# Fitting an antibody to the charged and greasy face of an HPF/RaiA protein

How do you cover exposed hydrophobic side chains when their neighbors are charged and costly to pull out of water? That is the problem posed by this site on an HPF/RaiA family ribosome-associated protein from Chromatiaceae, where methionine and leucine sit beside aspartate, arginine and lysine.

Target sequence: MSVRISGDMLALDRKIKKRINQLAAALEARFPNQPLEIQARISEEFDQLHGHRVRCELLTVAQERQQVIVREARKQAEEAIDAAFAGLKTKLRRLRTRDLGKQLKQTMLHATGT

Starting antibody Fv: VH: EVQLEQSGAELMKPGASVKISCKATGYNFTRSLFEWIKQRPGHSLEWIGEISLYSDSIYYNEKVKGKVTFTADASSNTAYMQLSSLTSEDSAVYYCARIYASTVYWGQGTTLTVSS VL: DIELTQSPATLSVTPGDSVSLSCRASQSVSNELHWYQQKSHESPRLLIKYASTLMSGIPSRFSGSGSGTDFTLSINSVETEDFGVYFCQQSGSDYSTFGGGTKLDIK

Structure prediction before any mutation:
Amino acid sequence: MSVRISGDMLALDRKIKKRINQLAAALEARFPNQPLEIQARISEEFDQLHGHRVRCELLTVAQERQQVIVREARKQAEEAIDAAFAGLKTKLRRLRTRDLGKQLKQTMLHATGT
Amino acid sequence: EVQLEQSGAELMKPGASVKISCKATGYNFTRSLFEWIKQRPGHSLEWIGEISLYSDSIYYNEKVKGKVTFTADASSNTAYMQLSSLTSEDSAVYYCARIYASTVYWGQGTTLTVSS
Amino acid sequence: DIELTQSPATLSVTPGDSVSLSCRASQSVSNELHWYQQKSHESPRLLIKYASTLMSGIPSRFSGSGSGTDFTLSINSVETEDFGVYFCQQSGSDYSTFGGGTKLDIK
């Protein structure tokens, strides 16, 4: 598992980096047969309704070159990071279930010679 | 506008302690990561560690653990680095750098000379 | 500790020349490699963050490339204001480290 952390200079905060690395490692354990390369972009933003927020954007390419993107923003960096990784986990589970359905369909087509 | 002003040059004897200050002007002192960097004459930069007012965390380079203490005082917008048990190896220019928003602001450096 | 080896130690050029400065890490630092410029008697200035992201206000003649262990800072058509020492810094481990620097001198 590799994770690339970038964005605003806030991404250099070692506590923030440790949290991202911990969550990436946990995600790898959930998907042990799928090498994941995650790009994590941490940035600060201002929202007129919510004020100053931290945005965590996660990008990975799942099996069969499917791009998965999750974006979360919260007042606290750890909350945004936790939410983004939870969302990524959910999307990867959905894609795995869909891919199993596709494999069953392809197997049936192969058996009929089409 | 954000600027960093460090305390002035120090001449110290071996065994003493010194506290270098780094005062930030401008907005949002508490949304900052402060890094401390050492530069000996004719040498490269050496990372000492960081204090984050954003995440309430402190990290020291293992090589300086026990010699260096970071603190900060939000009421005066000032970060501090204390060096203890000074030796001639501590003679250097010390920089603070404030990581804020999308950039890095550097102090002017504080020259420390340790001489018997 | 991750050791950063910069080469060459000194590079003498004429304004208008294009140059490349090398930084090699002893272990992979992914993209967490940053480039600084330090002019005589001044504080360092961040040029490039995360291997290739040019900082605001830095001229477009500066660019960075690389990933893992091998990184390059490129300056197309050096100007007189570019002379100074260039440092790479890694942040990919628990302890940040700096390279030894490359001094860019006028020929």
């Amino acid at each position: 598992m590799s994770v690339r952390i970038s964005g605003d200079m806030l991404a250099l905060d070692r506590k923030i980096k440790k949290r991202i690395n911990q969550l990436a490692a946990a995600l790898e354990a959930r998907f042990p047969n799928q090498p994941l390369e995650i790009q994590a972009r941490i940035s600060e933003e201002f929202d007129q309704l919510h004020g100053h927020r931290v945005r965590c954007e996660l990008l990975t390419v799942a099996q069969e070159r499917q791009q998965v993107i999750v974006r979360e923003a919260r007042k606290q960096a750890e909350e945004a990071i936790d939410a983004a990784f939870a969302g990524l986990k959910t999307k990867l589970r959905r894609l795995r279930t869909r891919d199993l359905g596709k494999q069953l369909k392809q197997t049936m087509l192969h058996a009929t010679g089409t | 506008e954000v600027q960093l002003e460090q305390s002035g040059a120090e001449l110290m004897k071996p065994g003493a302690s010194v506290k270098i200050s780094c005062k930030a002007t401008g907005y949002n002192f508490t949304r900052s990561l402060f890094e401390w960097i050492k530069q000996r004459p004719g040498h490269s930069l050496e990372w000492i560690g960081e204090i984050s007012l954003y995440s309430d965390s402190i990290y020291y380079n293992e090589k300086v653990k026990g010699k260096v203490t970071f603190t900060a005082d939000a009421s005066s917008n000032t970060a501090y680095m204390q060096l203890s048990s000074l030796t001639s190896e501590d003679s250097a220019v010390y920089y603070c750098a404030r990581i804020y928003a999308s950039t890095v602001y550097w102090g002017q450096g504080t020259t420390l000379t340790v001489s018997s | 500790d991750i050791e950063l080896t910069q080469s060459p130690a000194t590079l003498s050029v004429t304004p208008g020349d294009s140059v490349s400065l090398s930084c090699r890490a002893s272990q992979s630092v992914s993209n967490e490699l940053h480039w600084y410029q330090q002019k005589s008697h001044e504080s360092p200035r961040l040029l490039i963050k995360y291997a290739s992201t040019l900082m605001s206000g830095i001229p477009s003649r500066f660019s960075g490339s690389g990933s893992g262990t091998d990184f390059t800072l490129s300056i197309n058509s050096v100007e007189t204001e570019d002379f100074g020492v260039y440092f790479c810094q890694q942040s990919g481990s628990d302890y940040s480290t700096f390279g030894g620097g490359t001094k860019l001198d006028i020929k």

All structures and binding outcomes here are computed, and none has been measured. Numbering runs sequentially along each chain rather than following an antibody scheme.

At the start, heavy-chain CDR-H2 meets target D13, R14 and K15, while CDR-H3 covers target M9. The light chain reaches the target strand around S6 and the helix at K17. Each variant is built on the working design, meaning the best so far, and compared with it.

## 1. Light-chain Y50F and G92A

Light-chain Y50 in CDR-L2 rests against target S6, and G92 in CDR-L3 grazes target K17. With both substitutions, predicted binding is stronger, and this becomes the working design.

F50 now contacts target I5 and L12 as well as S6, while A92 remains marginal. Heavy-chain S102 also gains a hydrogen bond to target D8. Losing the hydroxyl may let the ring settle against hydrophobic neighbors, though neither substitution is tested alone.

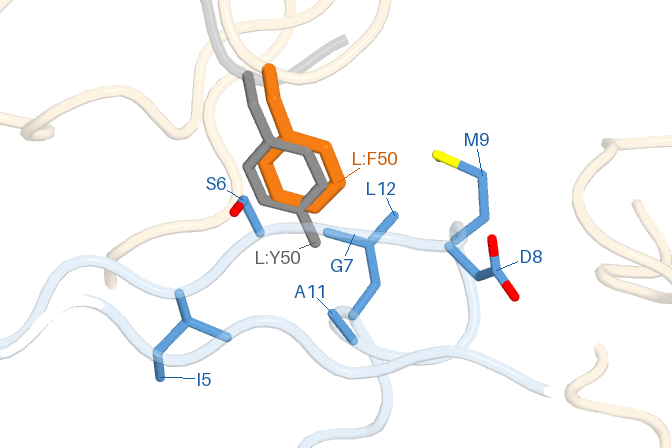
Light-chain Y50F, with the old side chain in gray, the new one in orange, and target residues including I5, S6 and L12 in blue. The close-ups each come from a single predicted structure, whose polar contacts are dashed; the text goes by what most predictions agree on, which may be fewer bonds.

## 2. Heavy-chain S57I

Heavy-chain S57 in CDR-H2 lies against target K15. Isoleucine here is predicted to be very harmful, so serine stays.

I57 still touches K15, but target R14 loses its contact with heavy-chain W47 and its backbone hydrogen bond with heavy-chain E50. A side chain that branches so near the backbone may shift the loop.

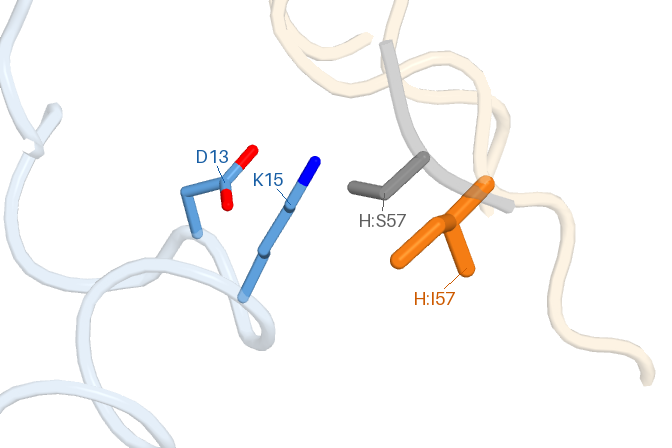
Heavy-chain S57I beside target D13 and K15.

## 3. Heavy-chain S52K

Heavy-chain S52, also in CDR-H2, hydrogen-bonds to target D13. Predicted binding is far weaker with lysine, and the variant is dropped.

The complex cannot be modelled reliably, so there are no new contacts to interpret. Lysine looks like a natural partner for aspartate, but it may be too long for this spot, and it brings positive charge near target R14 and K15.

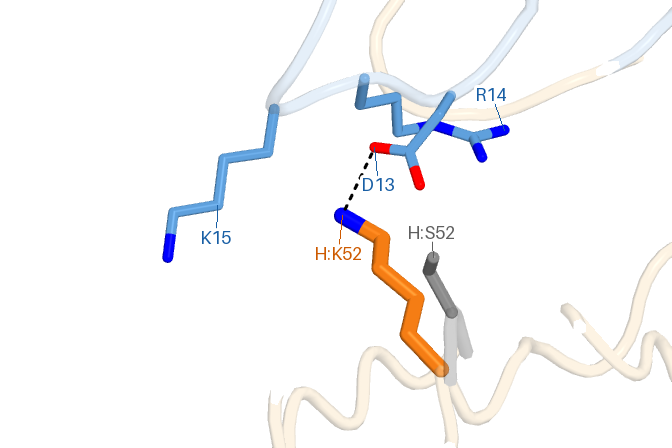
Heavy-chain S52K with target D13, R14 and K15.

## 4. Heavy-chain N28D, S52G and D56W, with light-chain S91F

Heavy-chain N28 and D56 skim target H52 and K15, respectively, while heavy-chain S52 bonds to target D13. Light-chain S91 uses its backbone to hold target K17. The combination is predicted to be very harmful and is set aside.

D28 and G52 make no lasting target contact, and W56 stays peripheral. F91 keeps the backbone bond and reaches target L12. Losing the serine's bond to D13 is a plausible cost, but the other substitutions could contribute.

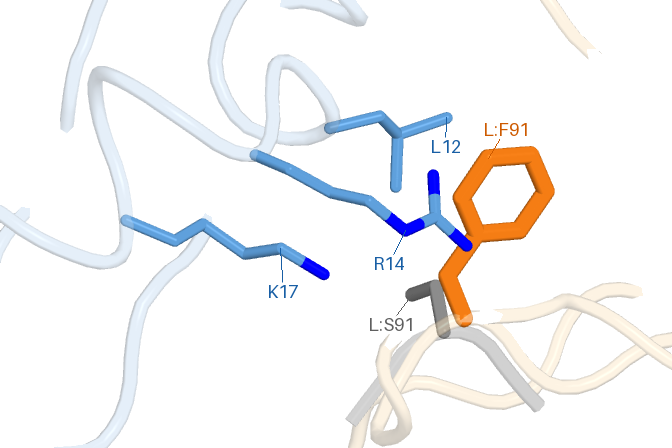
Light-chain S91F among target L12, R14 and K17.

## 5. Light-chain F50I

The ring of light-chain F50 spans target I5, S6 and L12. Replacing it with isoleucine makes predicted binding much weaker, so phenylalanine remains.

No dependable binding arrangement emerges. Both residues are hydrophobic, which suggests that the broad, flat shape of the ring matters here.

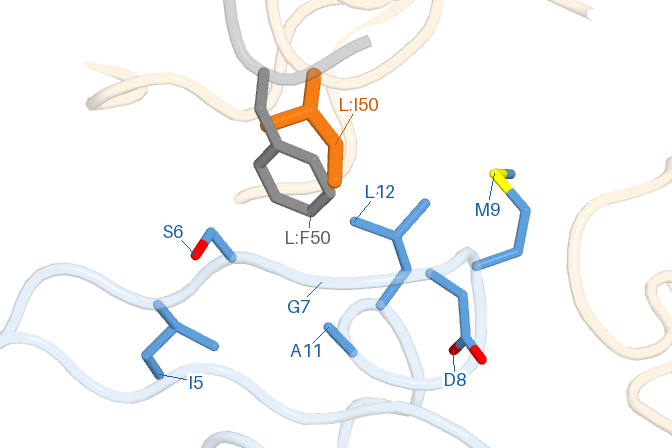
Light-chain F50I near target I5, S6, A11 and L12.

## 6. Light-chain E32Q

Light-chain E32 in CDR-L1 forms a salt bridge with target K17. The neutral amide is predicted to be helpful, and Q32 joins the working design.

Q32 hydrogen-bonds to both K17 and the backbone of target I5. Glutamine can donate as well as accept hydrogen bonds, which may be worth more here than a charge pair. Elsewhere, light-chain S91 adds a bond to K17 and heavy-chain A101 pairs backbone to backbone with target M9, while heavy-chain S102 releases target D8.

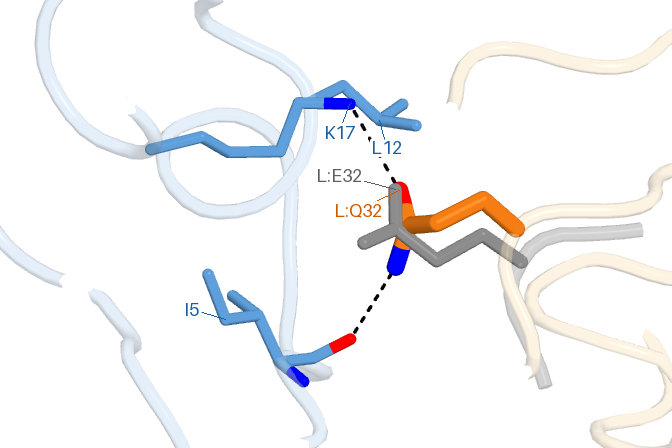
Light-chain E32Q with target I5, L12 and K17.

## 7. Heavy-chain I99L, Y100A, A101G and T103S

In heavy-chain CDR-H3, I99 contacts target M9 and L12, Y100 brushes M9, and A101 bonds to the M9 backbone. T103 has no persistent target partner. Predicted binding is stronger, and all four substitutions are carried forward.

L99 retains the hydrophobic contacts, while A100 and S103 touch the target only lightly. G101 keeps the M9 bond and adds one from its backbone to target E44. Heavy-chain Y54 also bonds to E44, giving up its contact with target I16 and its bond to target A77. A slimmer loop may allow a closer approach to E44, but the credit belongs to the group.

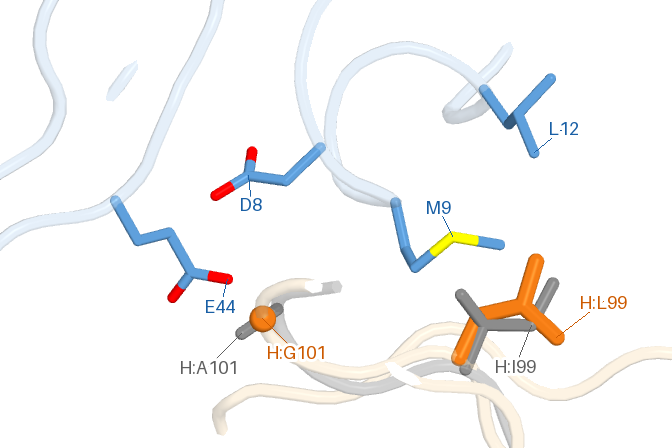
Heavy-chain A101G and I99L with target D8, M9, L12 and E44.

## 8. Heavy-chain A100F

Heavy-chain A100 makes glancing contact with target M9 and E44. Phenylalanine is predicted to be harmless but offers no gain, so the working design is unchanged.

F100 only brushes M9. This side chain probably points away from the interface, where extra bulk does little.

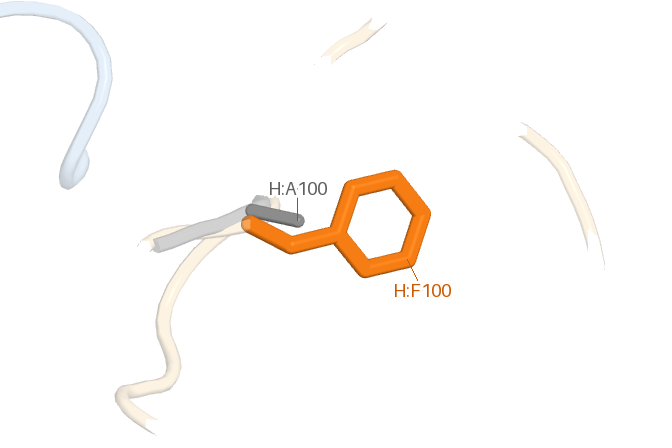
Heavy-chain A100F, with no target residue near enough to be drawn.

## 9. Heavy-chain R31L

Heavy-chain R31 in CDR-H1 leans on target H52. Predicted binding is about the same with leucine, and R31 is retained.

L31 makes the same contact, suggesting that it depends more on the side chain's hydrocarbon surface than on its charge.

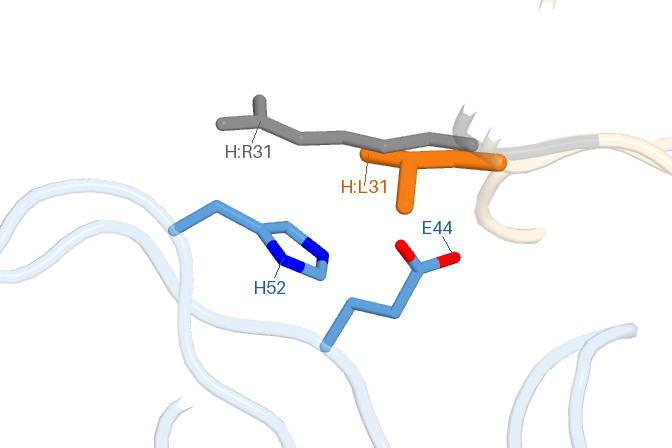
Heavy-chain R31L beside target E44 and H52.

## 10. Heavy-chain E50Y, S52Y and A100M, with light-chain S30Y

Heavy-chain E50 holds target R14 through a salt bridge and a bond to its backbone, although it sits near the like charge of target D13. Heavy-chain S52 bonds to D13. Heavy-chain A100 skims target M9 and E44, and light-chain S30 skims target R4. Together the substitutions are predicted to be very harmful, and none is kept.

The model finds no trustworthy placement for this variant. Tyrosines at heavy-chain 50 and 52 could crowd the helix while removing the charge that pairs with R14, but their separate effects are unknown.

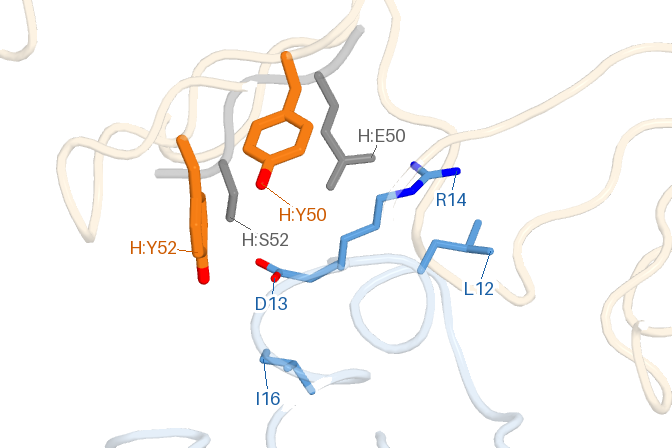
Heavy-chain E50Y and S52Y, overlaid on the working design's pose, with target L12, D13, R14 and I16.

## 11. Heavy-chain S52Y and G101Y

Heavy-chain S52 bonds to target D13, and the backbone of heavy-chain G101 bonds to target M9 and E44. With tyrosine at both positions, predicted binding is far weaker, so the small residues stay.

Y52 still bonds to D13, and Y101 lies against E44, but the backbone bonds at position 101 are gone. Heavy-chain L33 and W47 also lose target L12 and R14, respectively. The rings may make local contacts while propping the surrounding interface apart.

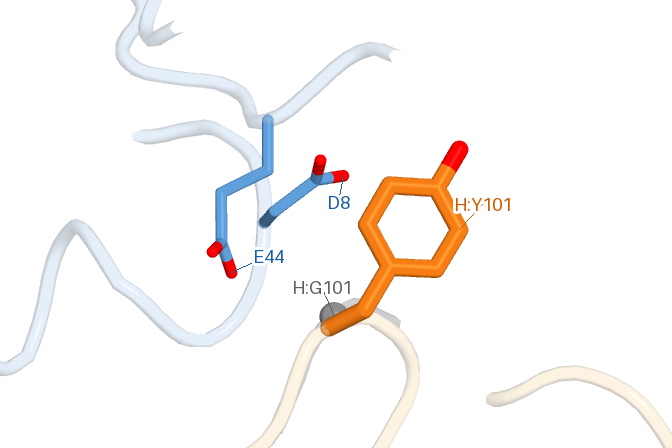
Heavy-chain G101Y near target D8 and E44.

## 12. Heavy-chain R31F and Y54N, with light-chain F50Y and S91E

On the heavy chain, R31 touches target H52, and Y54 contacts target L10 and bonds to E44. On the light chain, F50 covers target I5, S6, A11 and L12, and S91 bonds to target K17. This set is predicted to be very harmful and is discarded.

F31 keeps its contact, Y50 adds bonds to the target backbone, and E91 forms a salt bridge with K17. However, N54 loses E44, and light-chain S96 loses its bond to target R14. Those losses, or the cost of burying new polar groups, may outweigh the added bonds.

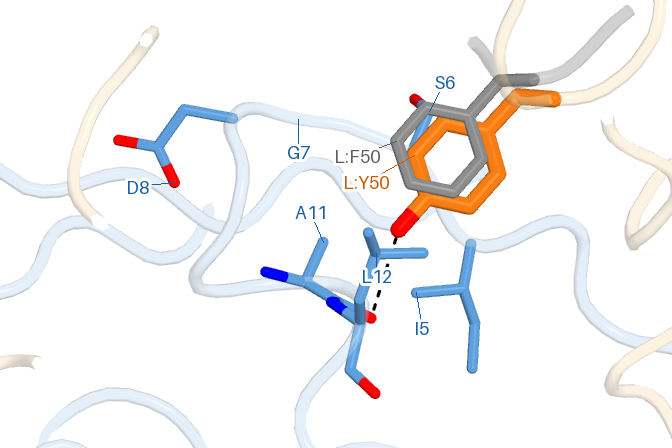
Light-chain F50Y with target I5, S6, A11 and L12.

## 13. Heavy-chain L33I and V104R, with light-chain S91Y and D94S

Heavy-chain L33 and V104 contact target L12 and M9, respectively. Light-chain S91 bonds to target K17, while light-chain D94 bonds through its backbone to target R14 and pairs with target K18. Predicted binding is weaker, and the working design stands.

I33 and R104 keep their hydrophobic partners, and Y91 reaches L12 and R14 but loses the side-chain bond to K17. S94 gives up both the K18 salt bridge and the R14 bond. These polar losses may be responsible, as may placing a charge beside M9.

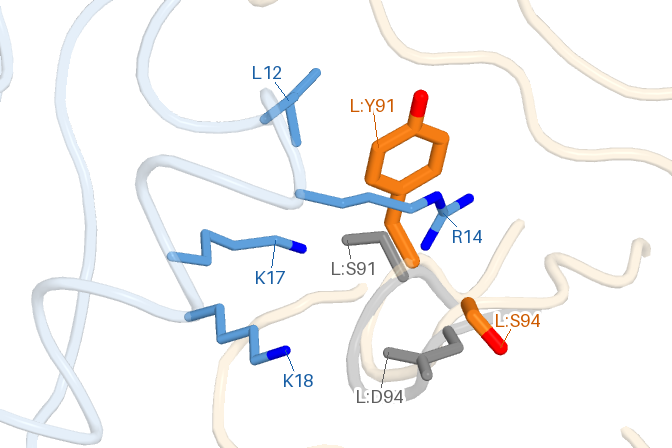
Light-chain S91Y and D94S with target L12, R14, K17 and K18.

## 14. Heavy-chain S57P and light-chain S93R

Heavy-chain S57 touches target K15, and the backbone of light-chain S93 bonds to target R14. The pair is predicted to be harmful and is not adopted.

R93 preserves the backbone bond, but P57 loses steady contact with the target, and heavy-chain S52 no longer bonds to target D13. Proline's restricted backbone may reshape CDR-H2, though an arginine near this basic helix could also carry a cost.

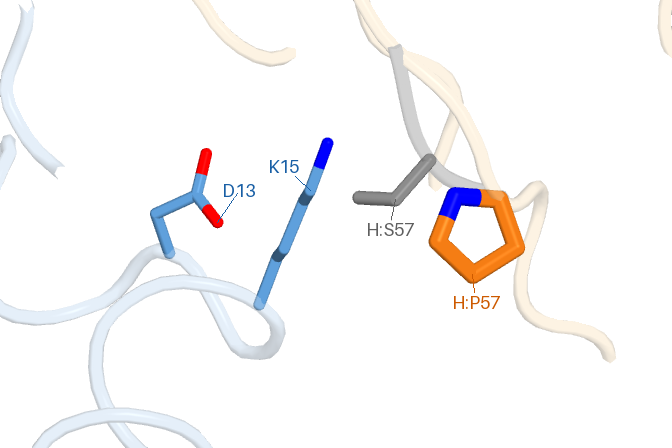
Heavy-chain S57P near target D13 and K15.

## 15. Heavy-chain S55N and S57Y

Both heavy-chain serines touch target K15, and S55 also hydrogen-bonds to target D13 and, through its backbone, to K15. Predicted binding is essentially unchanged, so the serines remain.

N55 keeps the D13 bond, and both new residues contact K15. Since tyrosine is tolerated at position 57 in this pair, size alone is unlikely to explain the isoleucine result. The bond from heavy-chain E50 to the target R14 backbone disappears here too, so that loss alone does not explain it either.

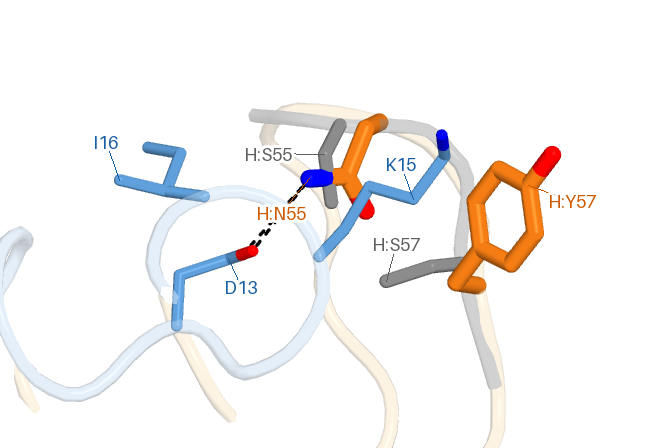
Heavy-chain S55N and S57Y with target D13, K15 and I16.

## The final design and what the target wants

Variant 7 is the overall best, with much stronger predicted binding than the start and a confidently modelled interface. It carries light-chain E32Q, Y50F and G92A, plus heavy-chain I99L, Y100A, A101G and T103S.

Final sequence: VH: EVQLEQSGAELMKPGASVKISCKATGYNFTRSLFEWIKQRPGHSLEWIGEISLYSDSIYYNEKVKGKVTFTADASSNTAYMQLSSLTSEDSAVYYCARLAGSSVYWGQGTTLTVSS VL: DIELTQSPATLSVTPGDSVSLSCRASQSVSNQLHWYQQKSHESPRLLIKFASTLMSGIPSRFSGSGSGTDFTLSINSVETEDFGVYFCQQSASDYSTFGGGTKLDIK

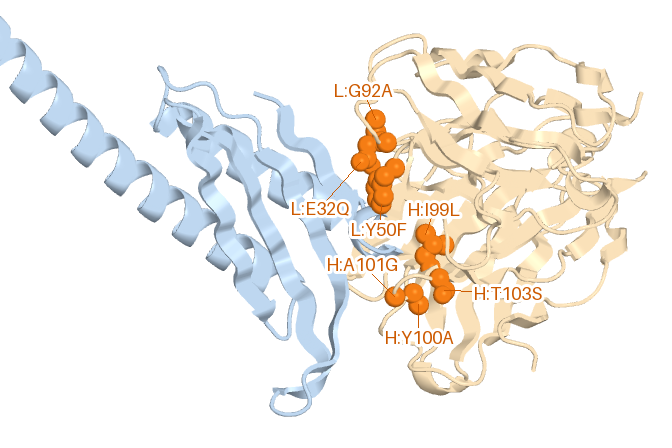
The final complex, with the target in pale blue, the binder in pale orange, and side chains that differ from the start as orange spheres.

For the hydrophobic patch, the predictions favor a flat ring at light-chain 50, against target I5 and L12, and aliphatic residues at heavy-chain 99 and 104, against target M9. They also favor a slim CDR-H3, with heavy-chain G101 offering its backbone to target M9 and E44, although that evidence comes from grouped substitutions.

The charged residues appear to need well-placed partners more than simply opposite charges. Target D13 is met by small hydrogen-bonding residues at heavy-chain 52 and 55, and target K17 by light-chain Q32 and S91. The acids at heavy-chain 50 and light-chain 94 pair with target R14 and K18 and look worth keeping, though neither is tested alone.

Heavy-chain 31 and 100 tolerate change. The predictions argue against bulk at heavy-chain 52, isoleucine at heavy-chain 57 or light-chain 50 and, less directly, proline at heavy-chain 57 or a ring at heavy-chain 101.